Biochemist: This site on the target, a DUF4440 domain-containing protein from Erythrobacteraceae, mixes greasy and charged side chains across strands and loops. How can a helical minibinder cover the former while satisfying the latter?

The target sequence is: MADIQDRIEVLENRLMRAWLHQSAGEIRNLVQADCLMMFGTAPPVLLDRPSFIAGLERGLRCDAFRFHEVTARAYGKTAWFTGHAELDLAIGARRWTGNFLITDMWRKGTVRRRWKLAERSIAMAENNSQLSDAILALQLWR

The 73-residue starting binder is: MKRRRADREFLRGFLEAARLHLEAARNPESYAKIIRFYERLARNPDLPREFRRVARRLARIFRRALREFLRRR

In silico complex, binder last:
């Protein structure tokens, strides 16, 4: 149990560093192709992996992150993570800094047997409709 | 091991996330992506039976919501 929490925490930090460094390749390594990323803004907005990756080119950035108060649980090849995180998010010239709650589901693949993110939820402590609109503009689907 | 208490905590968070998914579903493809997610959870043998049951019910709820969304056109 402690080993799996340590492993998931390493993966969580890798994922946030991949966002910080805007590495589409590392995002593809860590995130399932059909992963849903829910931003719990007002109103909530979904991105999929293609939208998130394309968003990196459109200035979707995380310029800083720090996790605190993290917890992870595993059920076989599925693991859940919850962590409070101070994030410095930006979309283009707009910036949002503060405390967020990240809740992630990871799954271990059957072929390569690697953990990949299957679902992410990033909730703000405060409502932010401007962030919601900016994230919605990154959706590639209708 | 206190897995039962922790399981209930994650189940509660799971249901709260479902509320956010419903609010975020604003077009047919968003509904489809959410339905697929819950259907995969319902088929995941690693998860406790209660999680799978809830995921199955949520998938049905989102399918009905999608049908109602399409009917309003």
């Amino acid at each position: 149990m402690a080993d799996i929490q340590d492993r998931i925490e390493v993966l969580e930090n890798r994922l946030m560093r991949a966002w910080l460094h805007q590495s589409a390749g590392e995002i593809r390594n860590l995130v399932q192709a059909d992963c849903l990323m829910m931003f719990g803004t007002a109103p909530p907005v979904l991105l999929d992996r293609p939208s998130f990756i394309a968003g990196l080119e459109r200035g979707l950035r995380c310029d800083a992150f720090r996790f605190h108060e993290v917890t992870a649980r595993a059920y076989g090849k599925t693991a859940w993570f919850t962590g409070h995180a101070e994030l410095d998010l930006a979309i283009g010239a707009r910036r949002w800094t503060g405390n967020f709650l990240i809740t992630d589901m990871w799954r271990k693949g059957t072929v390569r047997r690697r953990w990949k993110l299957a679902e992410r939820s990033i909730a703000m402590a405060e409502n932010n409709s401007q962030l919601s609109d900016a994230i919605l503009a990154l959706q590639l689907w209708r | 091991m206190k897995r039962r208490r922790a399981d209930r905590e994650f189940l509660r968070g799971f249901l709260e996330a479902a509320r956010l998914h419903l609010e975020a579903a604003r077009n047919p493809e968003s509904y489809a992506k959410i339905i697929r997610f819950y259907e995969r959870l319902a088929r995941n043998p690693d998860l406790p039976r209660e999680f799978r049951r809830v995921a199955r019910r949520l998938a049905r709820i989102f399918r009905r919501a999608l049908r109602e969304f399409l009917r309003r056109r």

Structural biologist: It lays its first two helices and the following loop across that surface. All the structures and binding effects here are computed, and would need confirming by experiment.

Biochemist: Does the binder mutation Ala18Gly favour binding or disfavour it?

Structural biologist: It strongly disfavours predicted binding, and the mutant cannot be placed reliably on the target. Ala18, in helix 1, has no steady target contact, so contacts don't explain this. Glycine's flexibility may destabilise the helix.

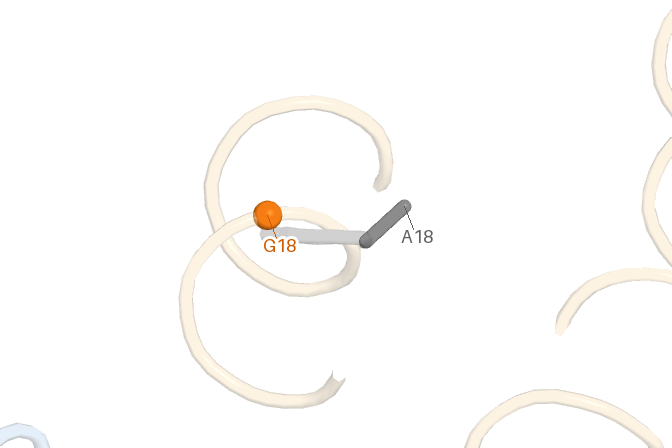
Ala18Gly laid onto the earlier design's pose, with the old side chain gray and the new orange; target residues, blue in other close-ups, are too distant to draw. These views use one predicted model apiece and draw its polar contacts as dashes; the text follows the consensus of the predictions, so the two can differ.

Biochemist: Is binding impaired by Glu29Met?

Structural biologist: Yes, it is predicted to be impaired. Both side chains lie against the target's Trp141 from helix 2, and the binder's Arg3 even gains a backbone hydrogen bond with the target's Arg73. The contacts leave the decline unexplained.

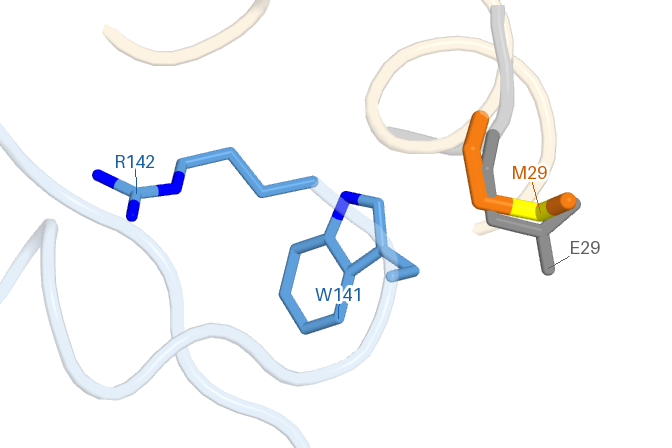
Glu29Met with the target's Trp141 and Arg142.

Biochemist: Is complex formation favoured or disfavoured by Ala17Asn?

Structural biologist: Favoured, in the prediction. Ala17 in helix 1 makes no lasting contact, whereas asparagine hydrogen-bonds to the target's Glu119. Its amide probably supplies a donor that this carboxylate can use. This becomes the best design so far.

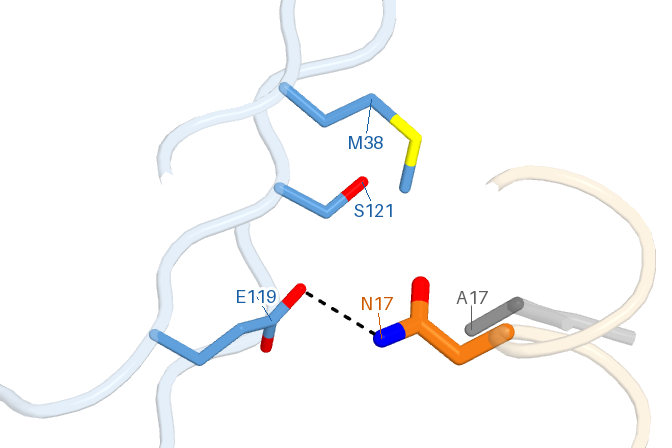
Ala17Asn with the target's Met38, Glu119 and Ser121.

Biochemist: Does the Asp7Phe mutant lose or gain affinity relative to that design?

Structural biologist: It loses a great deal of predicted affinity, and no dependable binding arrangement emerges. Asp7, early in helix 1, rests against the target's Tyr75 and hydrogen-bonds to it. A phenyl ring cannot make that bond and may be too bulky here.

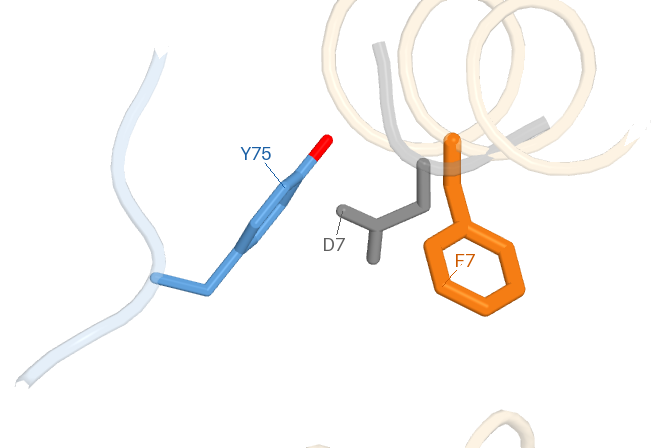
Asp7Phe laid onto the earlier design's pose, with the target's Tyr75.

Biochemist: True or false: Phe37Arg strengthens binding.

Structural biologist: False; predicted binding is essentially unchanged. Phe37 in helix 2 touches the target's Leu36, Met105 and Glu119. Arginine keeps only Glu119, now with a salt bridge, while the binder's Asp46 picks up contact with the target's Tyr75. The charge pair may roughly offset the lost hydrophobic contact. Phenylalanine stays.

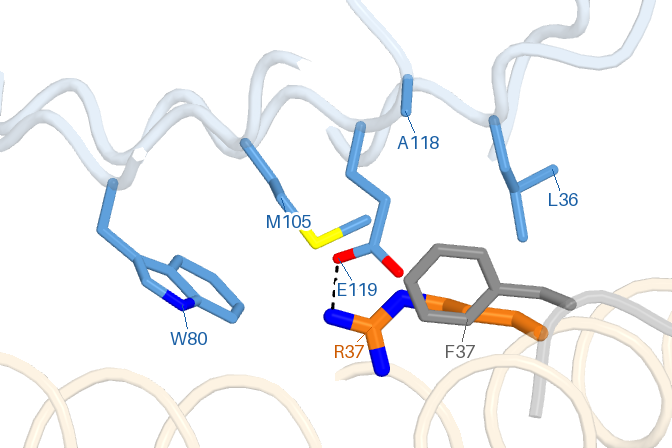
Phe37Arg with the target's Leu36, Met105 and Glu119.

Biochemist: Does Ala24Lys make the binder stickier?

Structural biologist: No, it is predicted to be far less sticky, with no trustworthy placement on the target. Ala24 in helix 1 nestles against the target's Pro44 and Leu46. A long, charged side chain probably fits poorly in that close, nonpolar spot.

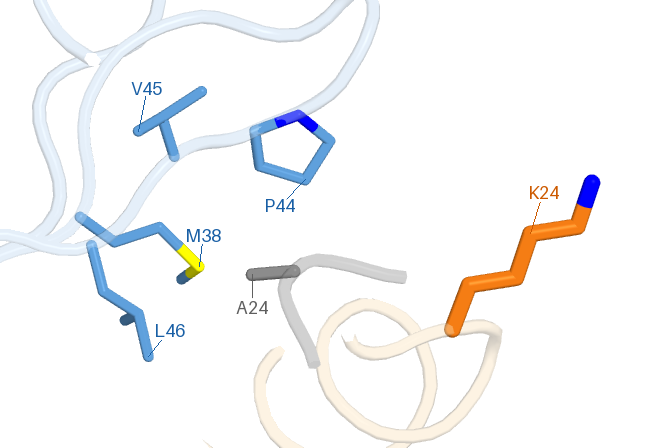
Ala24Lys laid onto the earlier design's pose, with the target's Met38, Pro44 and Leu46.

Biochemist: Does Leu20Arg favour binding or disfavour it?

Structural biologist: It favours predicted binding. Leu20 in helix 1 lies against the target's Met38 and Pro44. Arginine retains both and adds hydrogen bonds to the target's Ser121 and Gly40 backbone. Its hydrocarbon stem seems to substitute for leucine while its tip reaches polar partners. The best design so far now carries Ala17Asn+Leu20Arg.

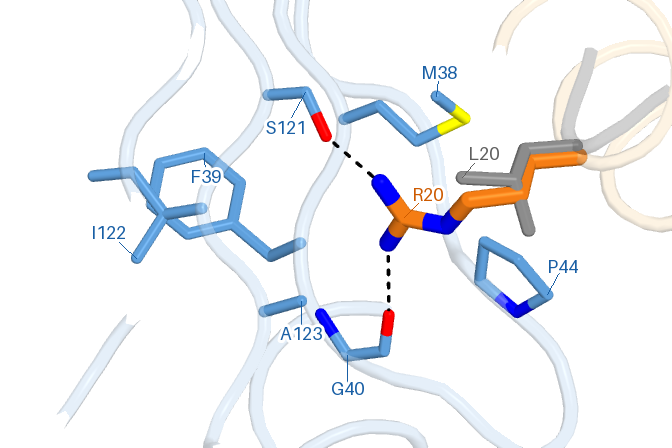
Leu20Arg with the target's Met38, Gly40, Pro44 and Ser121.

Biochemist: Is binding impaired by Asp46Glu?

Structural biologist: Yes, severely, according to the prediction. Asp46, in the loop after helix 2, touches the target's Gly76 and Lys77 and hydrogen-bonds to the Lys77 backbone. Glutamate still touches Lys77 but loses the rest, and the binder's Leu47 parts from the target's Trp80. The charge is the same, so the extra methylene probably spoils the geometry.

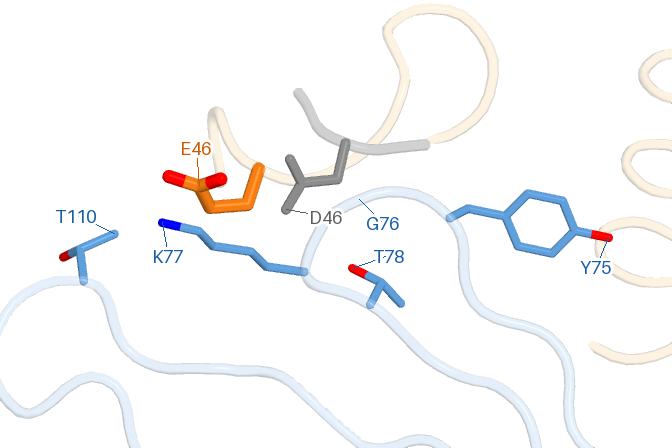
Asp46Glu with the target's Gly76 and Lys77.

Biochemist: Is complex formation favoured or disfavoured by Ser30Pro?

Structural biologist: Heavily disfavoured in the model, which leaves the binder's position uncertain. Ser30, near the start of helix 2, hydrogen-bonds to the target's Trp141. Proline removes the hydroxyl and may also distort the local backbone.

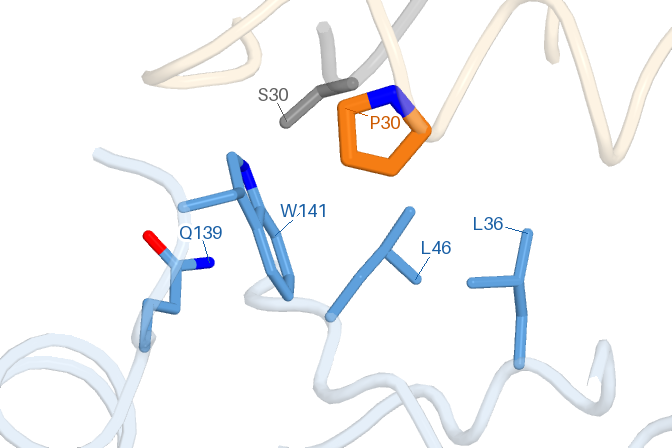
Ser30Pro with the target's Leu46 and Trp141.

Biochemist: Does Ala24Ile lose or gain affinity against the best design so far?

Structural biologist: It loses predicted affinity by a wide margin. Isoleucine keeps alanine's contacts with the target's Pro44 and Leu46 and adds Met38 and Val45. Elsewhere, though, the binder's Asn27 loses its hydrogen bond to the target's Trp141, and its Lys33 and Leu47 lose close contact with the target's Asp48 and Trp80, respectively. Taken with lysine, this suggests that bulk here props the surfaces apart.

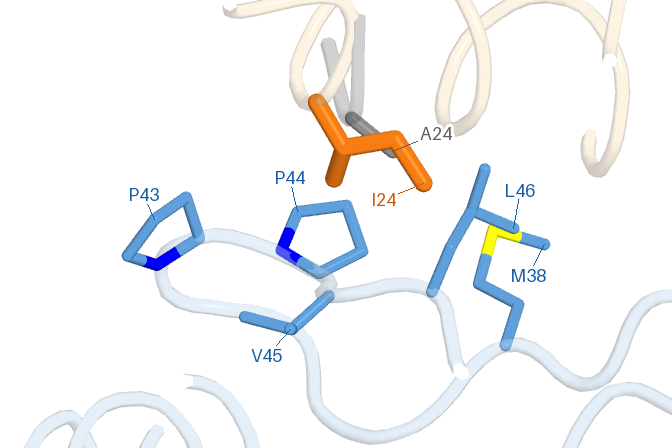
Ala24Ile with the target's Met38, Pro44, Val45 and Leu46.

Biochemist: True or false: Ser30Leu strengthens binding.

Structural biologist: False; predicted binding gets much weaker. Leucine trades the hydrogen bond for nonpolar contact with the target's Leu46 and Trp141. The binder's Phe10 gains the target's Thr71, but its Asn27 no longer bonds to Trp141, Glu29 leaves that ring, and Lys33 loosens from the target's Asp48. Since proline also fares badly, serine's small, polar side chain probably helps organise this corner.

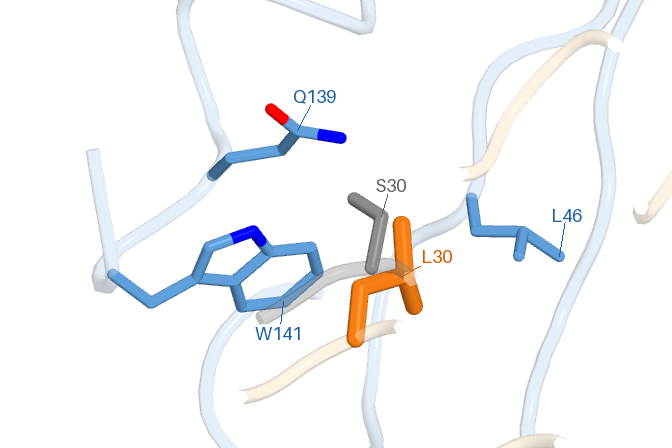
Ser30Leu with the target's Leu46 and Trp141.

Biochemist: Does Arg40Glu make the binder stickier?

Structural biologist: Yes, stickier, as modelled. Arg40 in helix 2 forms a salt bridge with the target's Asp34 but sits near the target's Arg107, a like charge. Glutamate pairs with Arg107 instead, plausibly turning repulsion into attraction. The binder's Asn17, Phe10 and His21 gain a hydrogen bond to the target's Ser121 and contacts with Ala72 and Glu119, respectively, though its Leu47 and Phe51 leave the target's Trp80. Arg40Glu joins the best design so far.

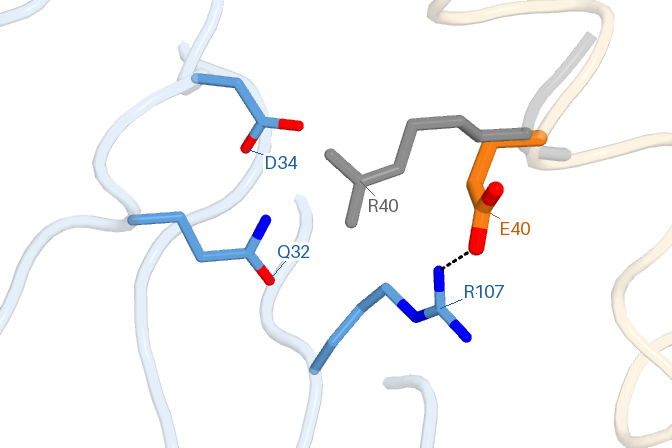
Arg40Glu with the target's Asp34 and Arg107.

Biochemist: Does Phe14Lys favour binding or disfavour it?

Structural biologist: It sharply disfavours predicted binding. Phe14 in helix 1 leans on the target's Trp80. Lysine instead forms a salt bridge with the target's Glu119 and hydrogen bonds to Ser121 and the Thr103 backbone. The binder shifts, with Ala6 and Phe10 leaving the target's Arg73 and Phe10 moving to the target's Thr103 and Met105. The new polar bonds apparently cannot replace the aromatic contact.

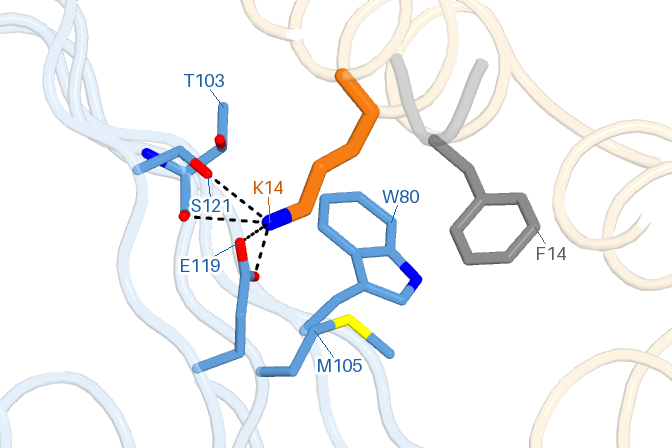
Phe14Lys with the target's Trp80, Thr103, Glu119 and Ser121.

Biochemist: Is binding impaired by Gly13Gln?

Structural biologist: No, predicted binding is preserved. Gly13 in helix 1 has no steady partner, while glutamine reaches the target's Thr103. The binder's Asn17 switches its hydrogen bonding from the target's Glu119 and Ser121 to Thr103. Its Phe51 regains the target's Trp80, and its Ala6 leaves the target's Arg73. This looks like an even trade, and glycine stays.

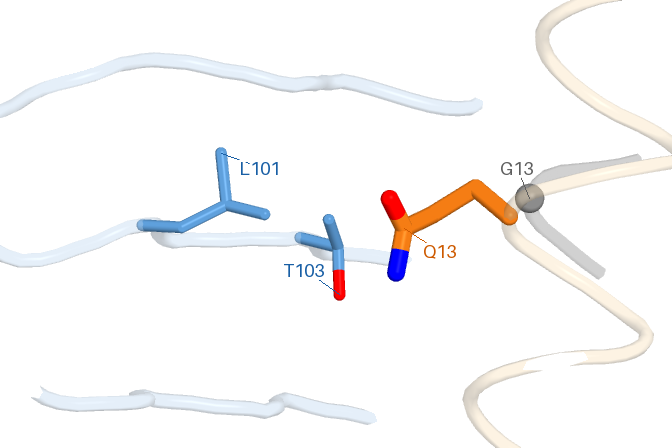
Gly13Gln with the target's Leu101 and Thr103.

Biochemist: Is complex formation favoured or disfavoured by His21Leu?

Structural biologist: Strongly disfavoured in the prediction. His21 in helix 1 touches the target's Leu36, Met38 and Glu119, and hydrogen-bonds to Glu119. Leucine keeps only Met38. Despite some new contacts nearby, the binder's Asn17 loses its bond to the target's Ser121 and its Ala24 leaves the target's Leu46. Histidine probably suits this boundary by offering both a flat face and a polar nitrogen.

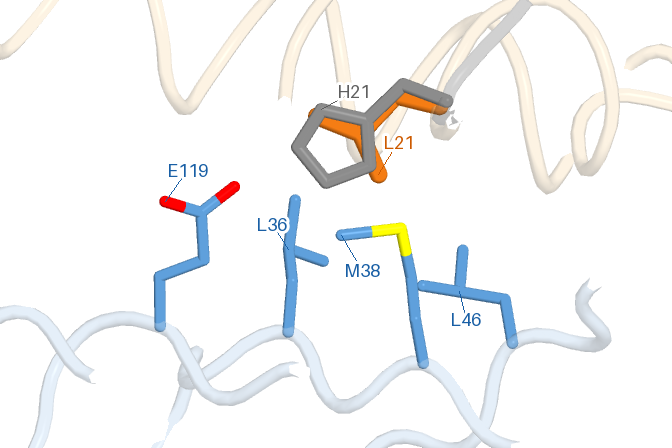
His21Leu with the target's Leu36, Met38, Leu46 and Glu119.

Biochemist: Does the Leu41Phe mutant lose or gain affinity?

Structural biologist: It loses much of its predicted affinity. Either residue touches the target's Met105 from helix 2. With phenylalanine, however, the binder's Phe14 loses the target's Trp80 and its Asn17 loses the bond to the target's Ser121, although its Arg3 escapes the like charge of the target's Arg73. The larger ring may nudge helix 1 out of place.

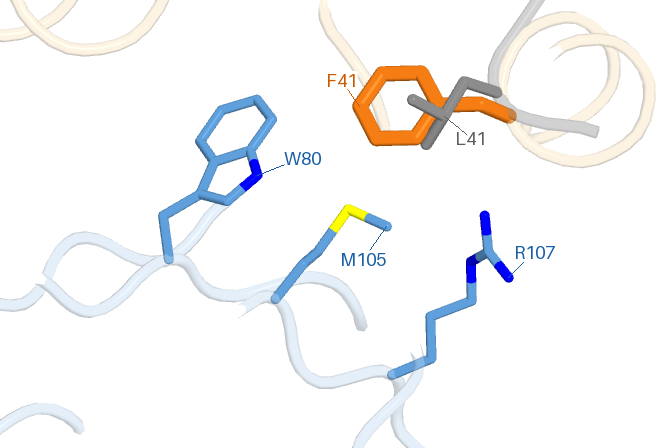
Leu41Phe with the target's Trp80, Met105 and Arg107.

Biochemist: Which design is best overall?

Structural biologist: The one carrying Ala17Asn+Leu20Arg+Arg40Glu. It is predicted to bind far better than the start, and its interface is modelled with confidence.

Its sequence is: MKRRRADREFLRGFLENARRHLEAARNPESYAKIIRFYEELARNPDLPREFRRVARRLARIFRRALREFLRRR

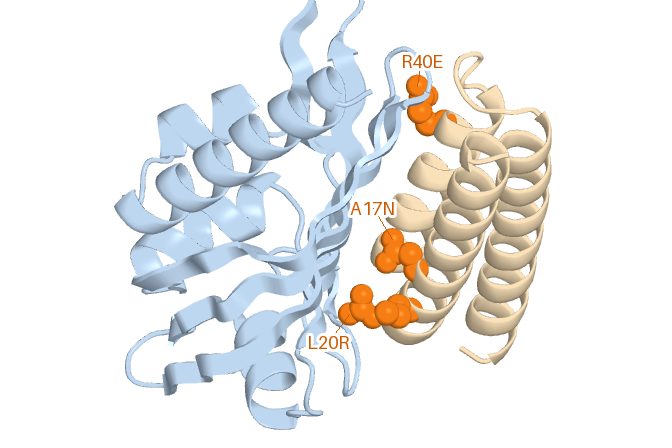
The final complex, with the target pale blue, the binder pale orange and the side chains that differ from the start as orange spheres.

Biochemist: So what does this target want from a binder?

Structural biologist: The predictions favour polar groups that meet specific partners without disturbing the hydrophobic fit. On the binder, that means Asn17 and His21 bonding to the target's Glu119, Arg20 covering the target's Met38 and Pro44 while reaching its Ser121 and Gly40, and Glu40 facing the target's Arg107. The binder's Phe14 supplies an aromatic ring for the target's Trp80, and its Leu41 a moderate-sized hydrophobe for the target's Met105. At the edges, the binder's Asp7, Ser30 and Asp46 offer short hydrogen-bonding side chains to the target's Tyr75, Trp141 and Lys77 backbone.

Binder position 13 tolerates glutamine and position 37 arginine, without predicted gain. The models argue against glycine at 18, methionine at 29, extra bulk at 24 or 41, a longer acid at 46, lysine at 14, and nonpolar replacements at 7, 21 or 30. They favour added contacts when the rest of the interface stays seated.